Engineer: The target is a bacterial MmcQ/YjbR family DNA-binding protein: MTLESLRKFCKKLPHVTEDVKWGNDLCFLIGGKMFAVASLDPTEGHAVAFKCTPEEFASLIEVEGIIPAPYMARNHWVLLERFDALRDAEIEAQVRKSYGLVKAKLTKRALMELEAPAKRGGAETRRRSTKKNKQSKAR

The starting nanobody, numbered sequentially along its chain, is: QLQLVESGGGLVQAGGSMRLSCAASGFSDTYDNGWHRQAPGKQRELVAKIHDDRTTYDDSVKGRFTISRDNTKNTVYLQMNSLKVEDTAVYYCAAREFEGGWFKDYWGQGTQVTVSS

Predicted starting complex, target first:
């Protein structure tokens, strides 16, 4: 797996955004919360980190090239030191699980904002407001 | 209360050296510390960061700048050598904490570094 193939995979997940933090960390987010982070610097020895279940955390850290993510391990994040520490399909499966774990912990408000129509184009919200208030408005 | 306080900036001749200091207070689980800079008319950019004794540098400062940490003083340093006019910027100390599964950024006030020819 390469950084570019990881980016391509993550972009297929619903509502995923990217952010580059501190010049070097490519962060993948759902609802403003990070579910995976990859290094843009190939010399750091950090390929990708993601969140796990407690059970998978315990088994994954026994694999060569996988360690508890520094300062993130109490939240069950692991770090792959190289992309070949797991097969591509295994990385994709774990990243998808991390996405699901993080999305499930978003607030009800954050989830509603992700899945609602855009504010400028929220026709459903405009129709409800018009019915209740009975005022004529352009959207 | 979390605080970052920079010191050590000022005016320096090209080719000279300067050390910036950042005193940190109230931080318990800092994921990493960093120095960023913002030149006039430019966006703030990472200069150097330190995470678990691993360091990362922007290409423009590699070999000239060194980030370090003194845990006994709870202070992060940026040693700047072979300074160039293009290093002129406001330098910001920063920390990231991993709180409740998320990153949160903390910033100092900034210190001006001016490199004269």
């Amino acid at each position: 797996m390469t950084l570019e193939s990881l980016r391509k995979f993550c972009k297929k997940l619903p509502h995923v955004t990217e952010d580059v933090k501190w010049g070097n960390d490519l962060c993948f987010l759902i609802g403003g919360k990070m579910f995976a982070v990859a290094s843009l610097d190939p010399t750091e020895g950090h390929a990708v980190a993601f969140k796990c279940t407690p059970e998978e955390f315990a088994s994954l850290i026994e694999v060569e090239g996988i360690i508890p993510a520094p300062y993130m391990a109490r939240n069950h994040w692991v770090l792959l030191e190289r992309f070949d520490a797991l097969r591509d399909a295994e990385i994709e499966a774990q990243v998808r699980k991390s996405y699901g774990l993080v999305k499930a912990k978003l607030t009800k408000r954050a989830l509603m904002e992700l899945e609602a129509p855009a504010k400028r184009g929220g026709a459903e919200t405009r129709r409800r407001s018009t019915k209740k208030n009975k005022q004529s408005k352009a959207r | 209360q979390l605080q970052l306080v920079e010191s050590g900036g000022g005016l320096v001749q090209a080719g000279g050296s300067m050390r910036l200091s950042c005193a940190a207070s109230g931080f318990s689980d800092t994921y990493d510390n960093g120095w960023h800079r913002q030149a006039p008319g430019k966006q703030r950019e990472l200069v150097a960061k330190i995470h678990d004794d691993r360091t990362t540098y922007d290409d423009s400062v590699k070999g000239r700048f060194t980030i370090s940490r003194d845990n006994t003083k709870n202070t992060v340093y940026l040693q700047m050598n072979s300074l160039k006019v293009e290093d002129t910027a406001v330098y910001y100390c920063a920390a990231r904490e991993f709180e409740g599964g998320w990153f949160k950024d903390y910033w100092g006030q900034g210190t001006q570094v001016t490199v004269s020819s």

Analyst: All structures and binding outcomes here are computed predictions, not measurements.

Engineer: What does H51Y in the binder's CDR2 do?

Analyst: The starting design has no reliable docked position, so H51 has no contacts to compare. Predicted affinity increases sharply, and this design becomes the incumbent. Y51 rests against target H46 and Y71, suggesting that the larger aromatic ring helps seat the binder on this patch.

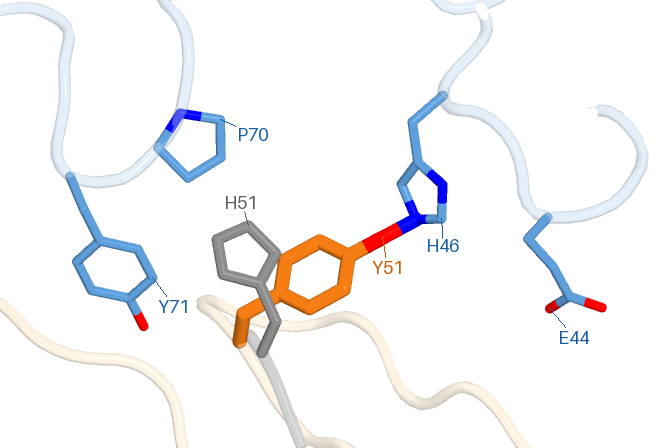
H51Y is shown with target E44, H46, P70 and Y71, the old side chain in gray, the new in orange and target residues in blue. The close-ups each come from a single predicted structure, whose polar contacts are dashed; the text follows the consensus of the predictions, so the two can differ.

Engineer: In CDR3, W102 lies against target D19, K21, C27, L29 and M34. How does W102L fare?

Analyst: It is predicted to be neutral, so the incumbent stays. Leucine only grazes target G32, K33 and M34. Despite its broad contact, the tryptophan apparently contributes little net benefit.

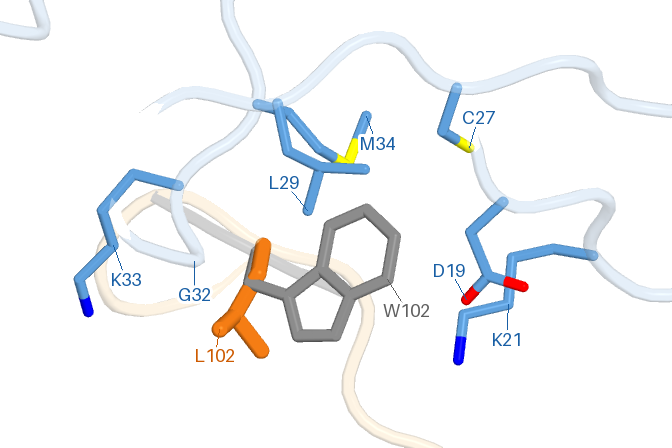
W102L is shown among target D19, K21, C27, L29 and M34.

Engineer: D52 in CDR2 touches target P70 and has a backbone hydrogen bond to Y71. What about D52I?

Analyst: It underperforms in silico. Isoleucine keeps the P70 contact but lacks the hydrogen bond, and binder Y51 separates from target Y71. New contacts from binder Y31, R54 and F103 seem not to compensate.

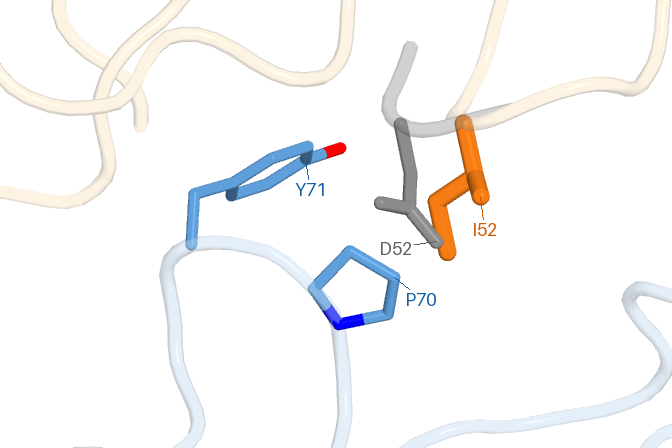
D52I is shown beside target P70 and Y71.

Engineer: Y31 in CDR1 only brushes target Y71. What happens with Y31A?

Analyst: The design scores far below the incumbent and no longer docks reliably. That faint contact doesn't explain so large a drop; the ring may help shape the binding loop.

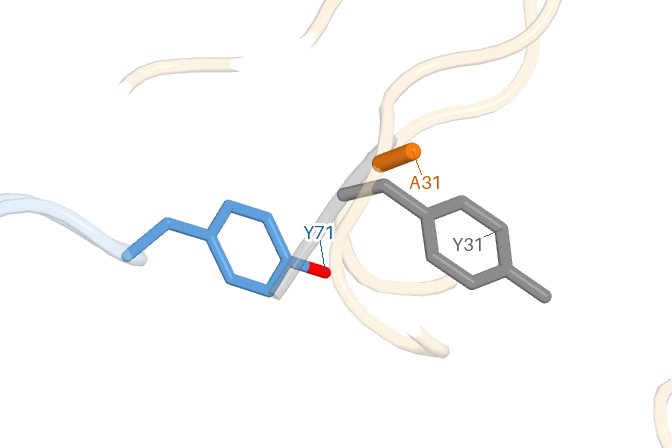
Y31A is shown beside target Y71.

Engineer: R96 in CDR3 leans on target W22 and forms a salt bridge with D25. And R96L?

Analyst: Predicted affinity is essentially unchanged, and the substitution isn't kept. Leucine meets target K21 and W22, while binder T56, W102 and F103 lose contact with target E44, K21 and C27, respectively. Nonpolar packing may roughly offset those losses and the missing salt bridge.

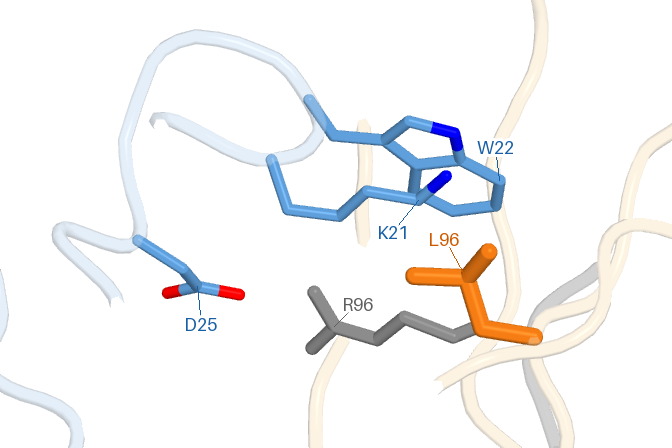
R96L is shown with target K21, W22 and D25.

Engineer: Back at binder D52, with its contact to target P70 and backbone bond to Y71, what does D52F give?

Analyst: A poorer predicted binder. Phenylalanine touches both residues, but the hydrogen bond disappears and binder W102 leaves target C27. Added ring surface seems an inadequate replacement.

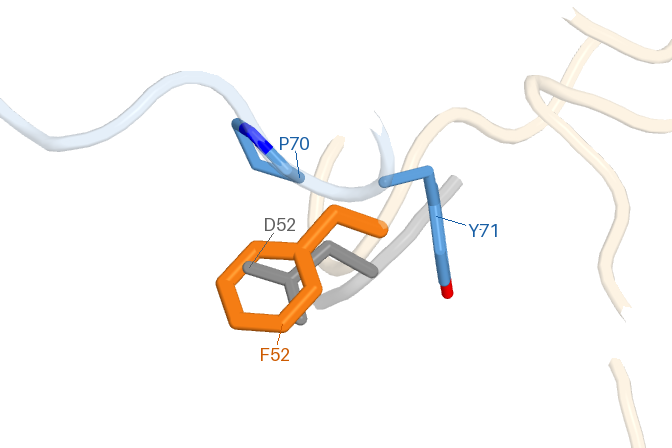
D52F is shown beside target P70 and Y71.

Engineer: D29 in CDR1 forms a salt bridge with target R74, and G101 in CDR3 bonds backbone to backbone with target M34. What about D29E with G101Y?

Analyst: Together they score level with the incumbent, which stays. Both interactions survive, E29 reaches target Y71, and Y101 reaches target K33, V102 and K105. However, binder G100 loses its bond to target K33, and binder F103 its contact with target C27, so gains and losses may cancel.

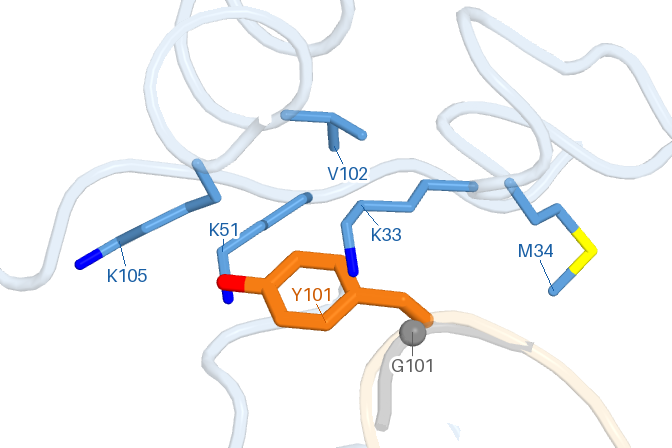
G101Y is shown with target K33, M34, V102 and K105.

Engineer: D105 in CDR3 has a salt bridge to target K21 and a hydrogen bond to W22. How does D105H do?

Analyst: It is predicted to be strongly deleterious, leaving no dependable binding arrangement. Histidine lacks the negative charge that complements lysine, which probably removes an important anchor.

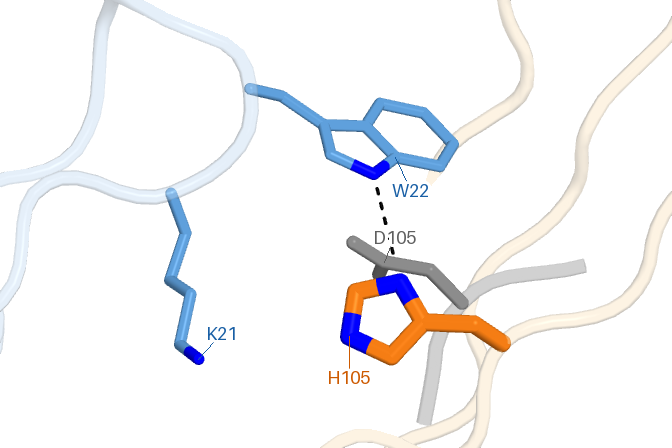
D105H is shown with target K21 and W22.

Engineer: What if D52T puts a small polar residue where binder D52 meets target P70 and Y71?

Analyst: Predicted affinity decreases. Threonine touches both but lacks the backbone hydrogen bond, and binder F103 loses target C27. Isoleucine, phenylalanine and threonine all give up that bond, so aspartate may favor the loop shape that allows it.

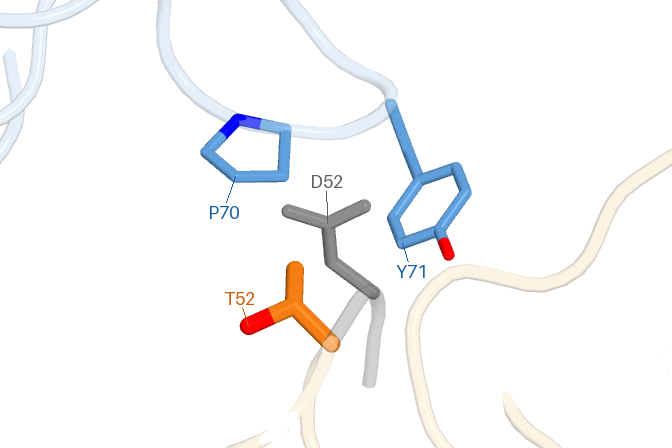
D52T is shown beside target P70 and Y71.

Engineer: Binder Y51 sits against target H46 and Y71, while the backbone of G100 in CDR3 bonds to target K33. What comes of Y51A with G100Y?

Analyst: The pair underperforms badly in silico, and the binder cannot be placed with confidence. Losing the ring at 51 is a plausible cause, but bulk at 100 could also disturb CDR3. This design can't separate them.

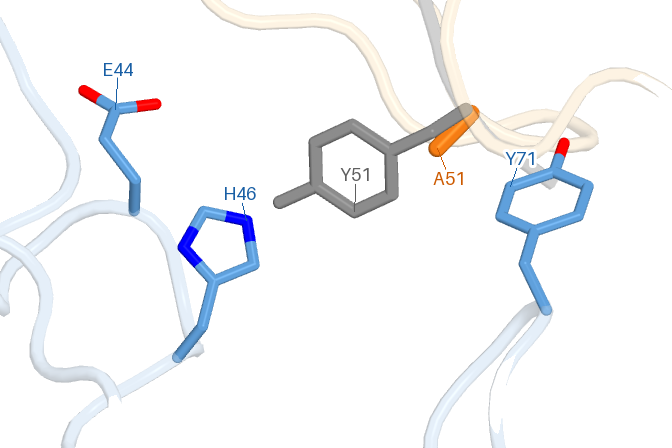
Y51A is overlaid on the earlier design's pose, with target E44, H46 and Y71.

Engineer: Suppose R96L and W102L come together, replacing the arginine at target W22 and D25 and the tryptophan over the target's K21, C27 and M34 patch?

Analyst: That design scores above the incumbent and replaces it. L96 contacts target K21 and W22, and L102 skims G32, K33 and M34, just as each does alone. Now binder K49 also reaches target N24, and binder F103 reaches target V37. Shrinking both side chains may let their neighbors settle, although each substitution alone is predicted to be neutral.

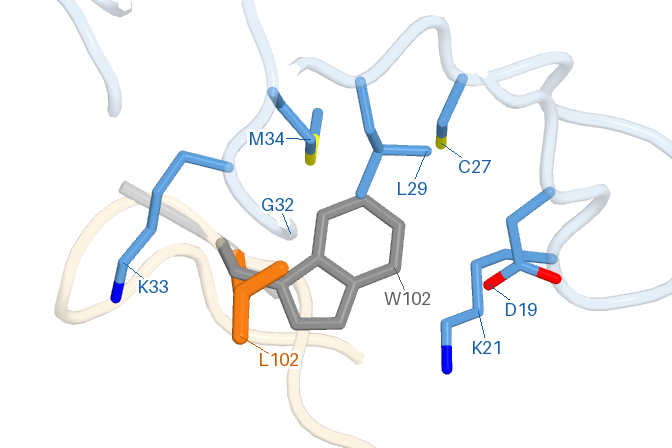
W102L is shown with target K21, C27, G32, K33 and M34.

Engineer: Binder G100 and G101 make backbone hydrogen bonds to target K33 and M34. What about G100R with G101S?

Analyst: Predicted affinity decreases steeply. Both bonds remain and S101 adds contact with target K33, so the contacts don't explain it. The loop may need glycine's conformational freedom, or arginine may be unwelcome near lysine, but neither substitution is isolated.

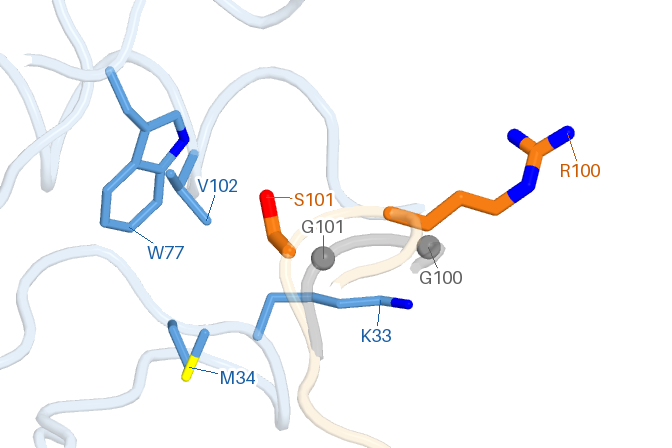
G100R and G101S are shown with target K33, M34, W77 and V102.

Engineer: D32 in CDR1 touches target W22 and lies close to target D25. What does D32A do?

Analyst: It outperforms the incumbent by a wide margin in silico and is carried forward. Alanine hardly reaches W22, but binder Y31 gains a hydrogen bond to target H46, and binder Y51 gains one to the backbone of target P70. Binder K49 lets go of target N24. Removing repulsion between the aspartates likely allows a better fit nearby.

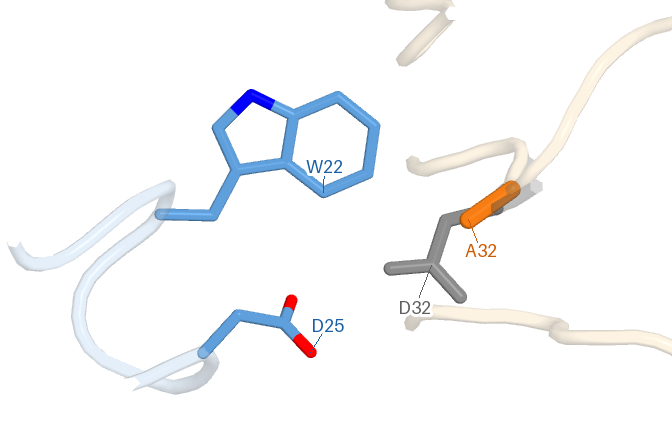
D32A is shown with target W22 and D25.

Engineer: With binder Y31 now bonded to target H46 and resting on M72, how does Y31A fare?

Analyst: It is a much poorer predicted binder. Alanine makes no lasting target contact. Binder K49 loses its salt bridge to target E44, while binder Y51 loses its bond to target P70 and binder D52 its contact there. Other contacts appear, but the tyrosine seems to help hold CDR2 in position too.

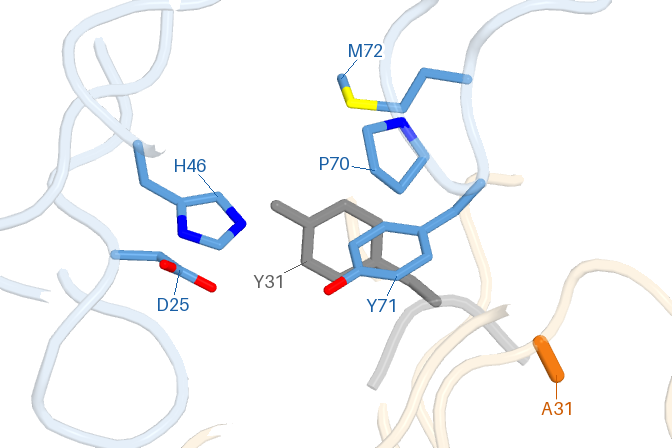
Y31A is shown with target H46, P70, Y71 and M72.

Engineer: Binder L96 lies against target K21 and W22. And L96Q?

Analyst: That scores far below the incumbent. Glutamine keeps W22 but loses K21, and the hydrogen bonds from binder Y31 and Y51 disappear. A compact nonpolar side chain probably fits best in this background, though arginine scores level with leucine when binder W102 and D32 are present.

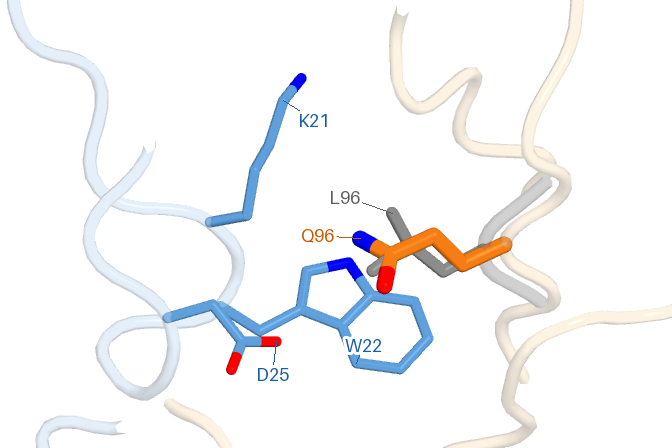
L96Q is shown with target K21, W22 and D25.

Engineer: Binder L102 makes only glancing contact with target G32, K33 and M34. What about L102T?

Analyst: The substitution is predicted to be neutral, and leucine stays. Threonine lightly touches target L29, G32 and M34, and binder F103 loses target V37 at no evident cost. Position 102 appears peripheral.

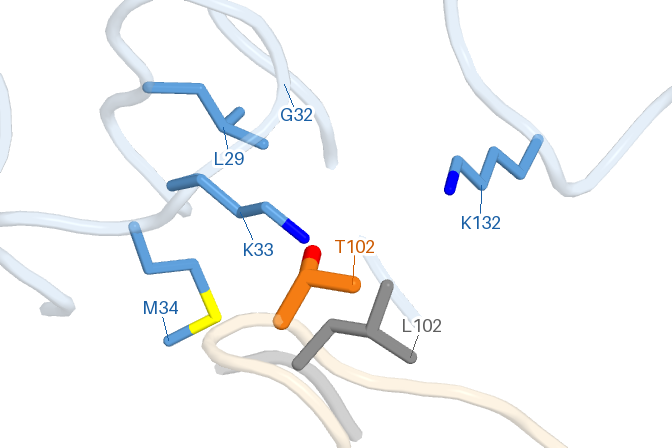
L102T is shown with target L29, G32, K33 and M34.

Engineer: And L102F, putting a ring at that same loose contact?

Analyst: Predicted affinity holds steady, so the incumbent remains. Phenylalanine skims target G32, K33 and M34 as leucine does, suggesting that the position tolerates varied chemistry.

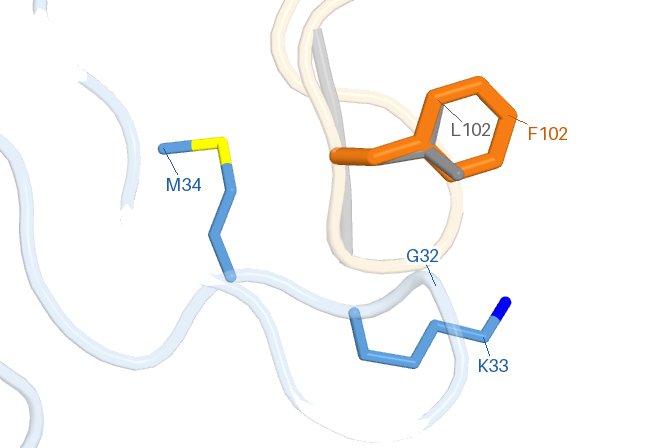
L102F is shown with target G32, K33 and M34.

Engineer: N33 in CDR1 grazes target W22. Binder Y51 contacts target H46, P70 and Y71 and bonds to the P70 backbone. What happens with N33I and Y51L?

Analyst: The combination is predicted to be highly deleterious. I33 still just brushes W22, while L51 has no stable target contact. Binder Y31 and T56 lose hydrogen bonds to target H46 and D41, despite some gains elsewhere. Losing the tyrosine is the likelier cause, given the other variants at 51, but N33I may contribute.

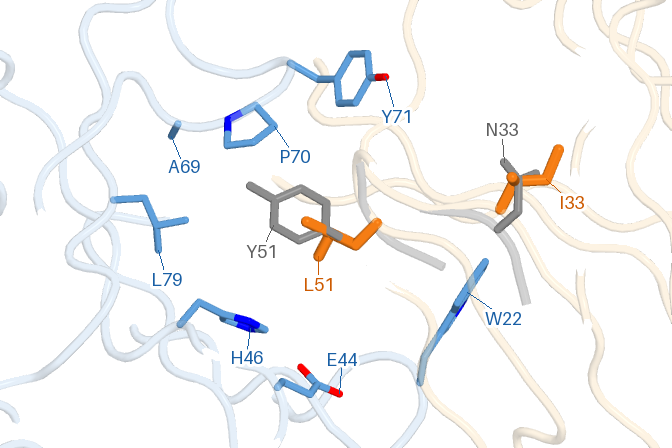
N33I and Y51L are shown with target W22, H46, P70 and Y71.

Engineer: Which design is best overall?

Analyst: The one carrying D32A, H51Y, R96L and W102L, a far better predicted binder than the start, with a confidently modeled interface: QLQLVESGGGLVQAGGSMRLSCAASGFSDTYANGWHRQAPGKQRELVAKIYDDRTTYDDSVKGRFTISRDNTKNTVYLQMNSLKVEDTAVYYCAALEFEGGLFKDYWGQGTQVTVSS

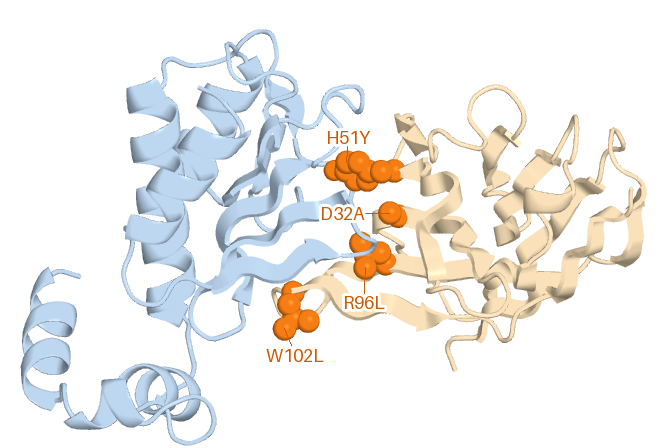
The whole final complex is shown with the target pale blue, the binder pale orange and side chains that differ from the start as orange spheres.

Engineer: What does this target want from a binder?

Analyst: The predictions favor tyrosines at binder positions 31 and 51, offering both rings and hydrogen bonds to the target patch of H46, P70, Y71 and M72. They favor a small, uncharged residue at 32, near target D25, and aspartate at 52, beside target P70.

Target W22 is surrounded by binder H36, L46, K49, A94, L96 and W107. Of these, only 96 is varied, and leucine is favored, with its gain over arginine appearing alongside W102L. Next to it, target K21 is best matched by a negative charge at binder 105.

Binder G100 and G101 bond through their backbones to target K33 and M34, flanked by nonpolar contacts from binder F98 and F103. Binder D29, K49 and R54 add salt bridges, though no design isolates their value. Position 102 accepts leucine, threonine or phenylalanine.

The predictions argue against stripping either tyrosine, placing an acid at 32 or glutamine at 96, replacing D52 or D105, or exchanging both glycines at once. Extra bulk and extra contact alone do not reliably raise predicted affinity.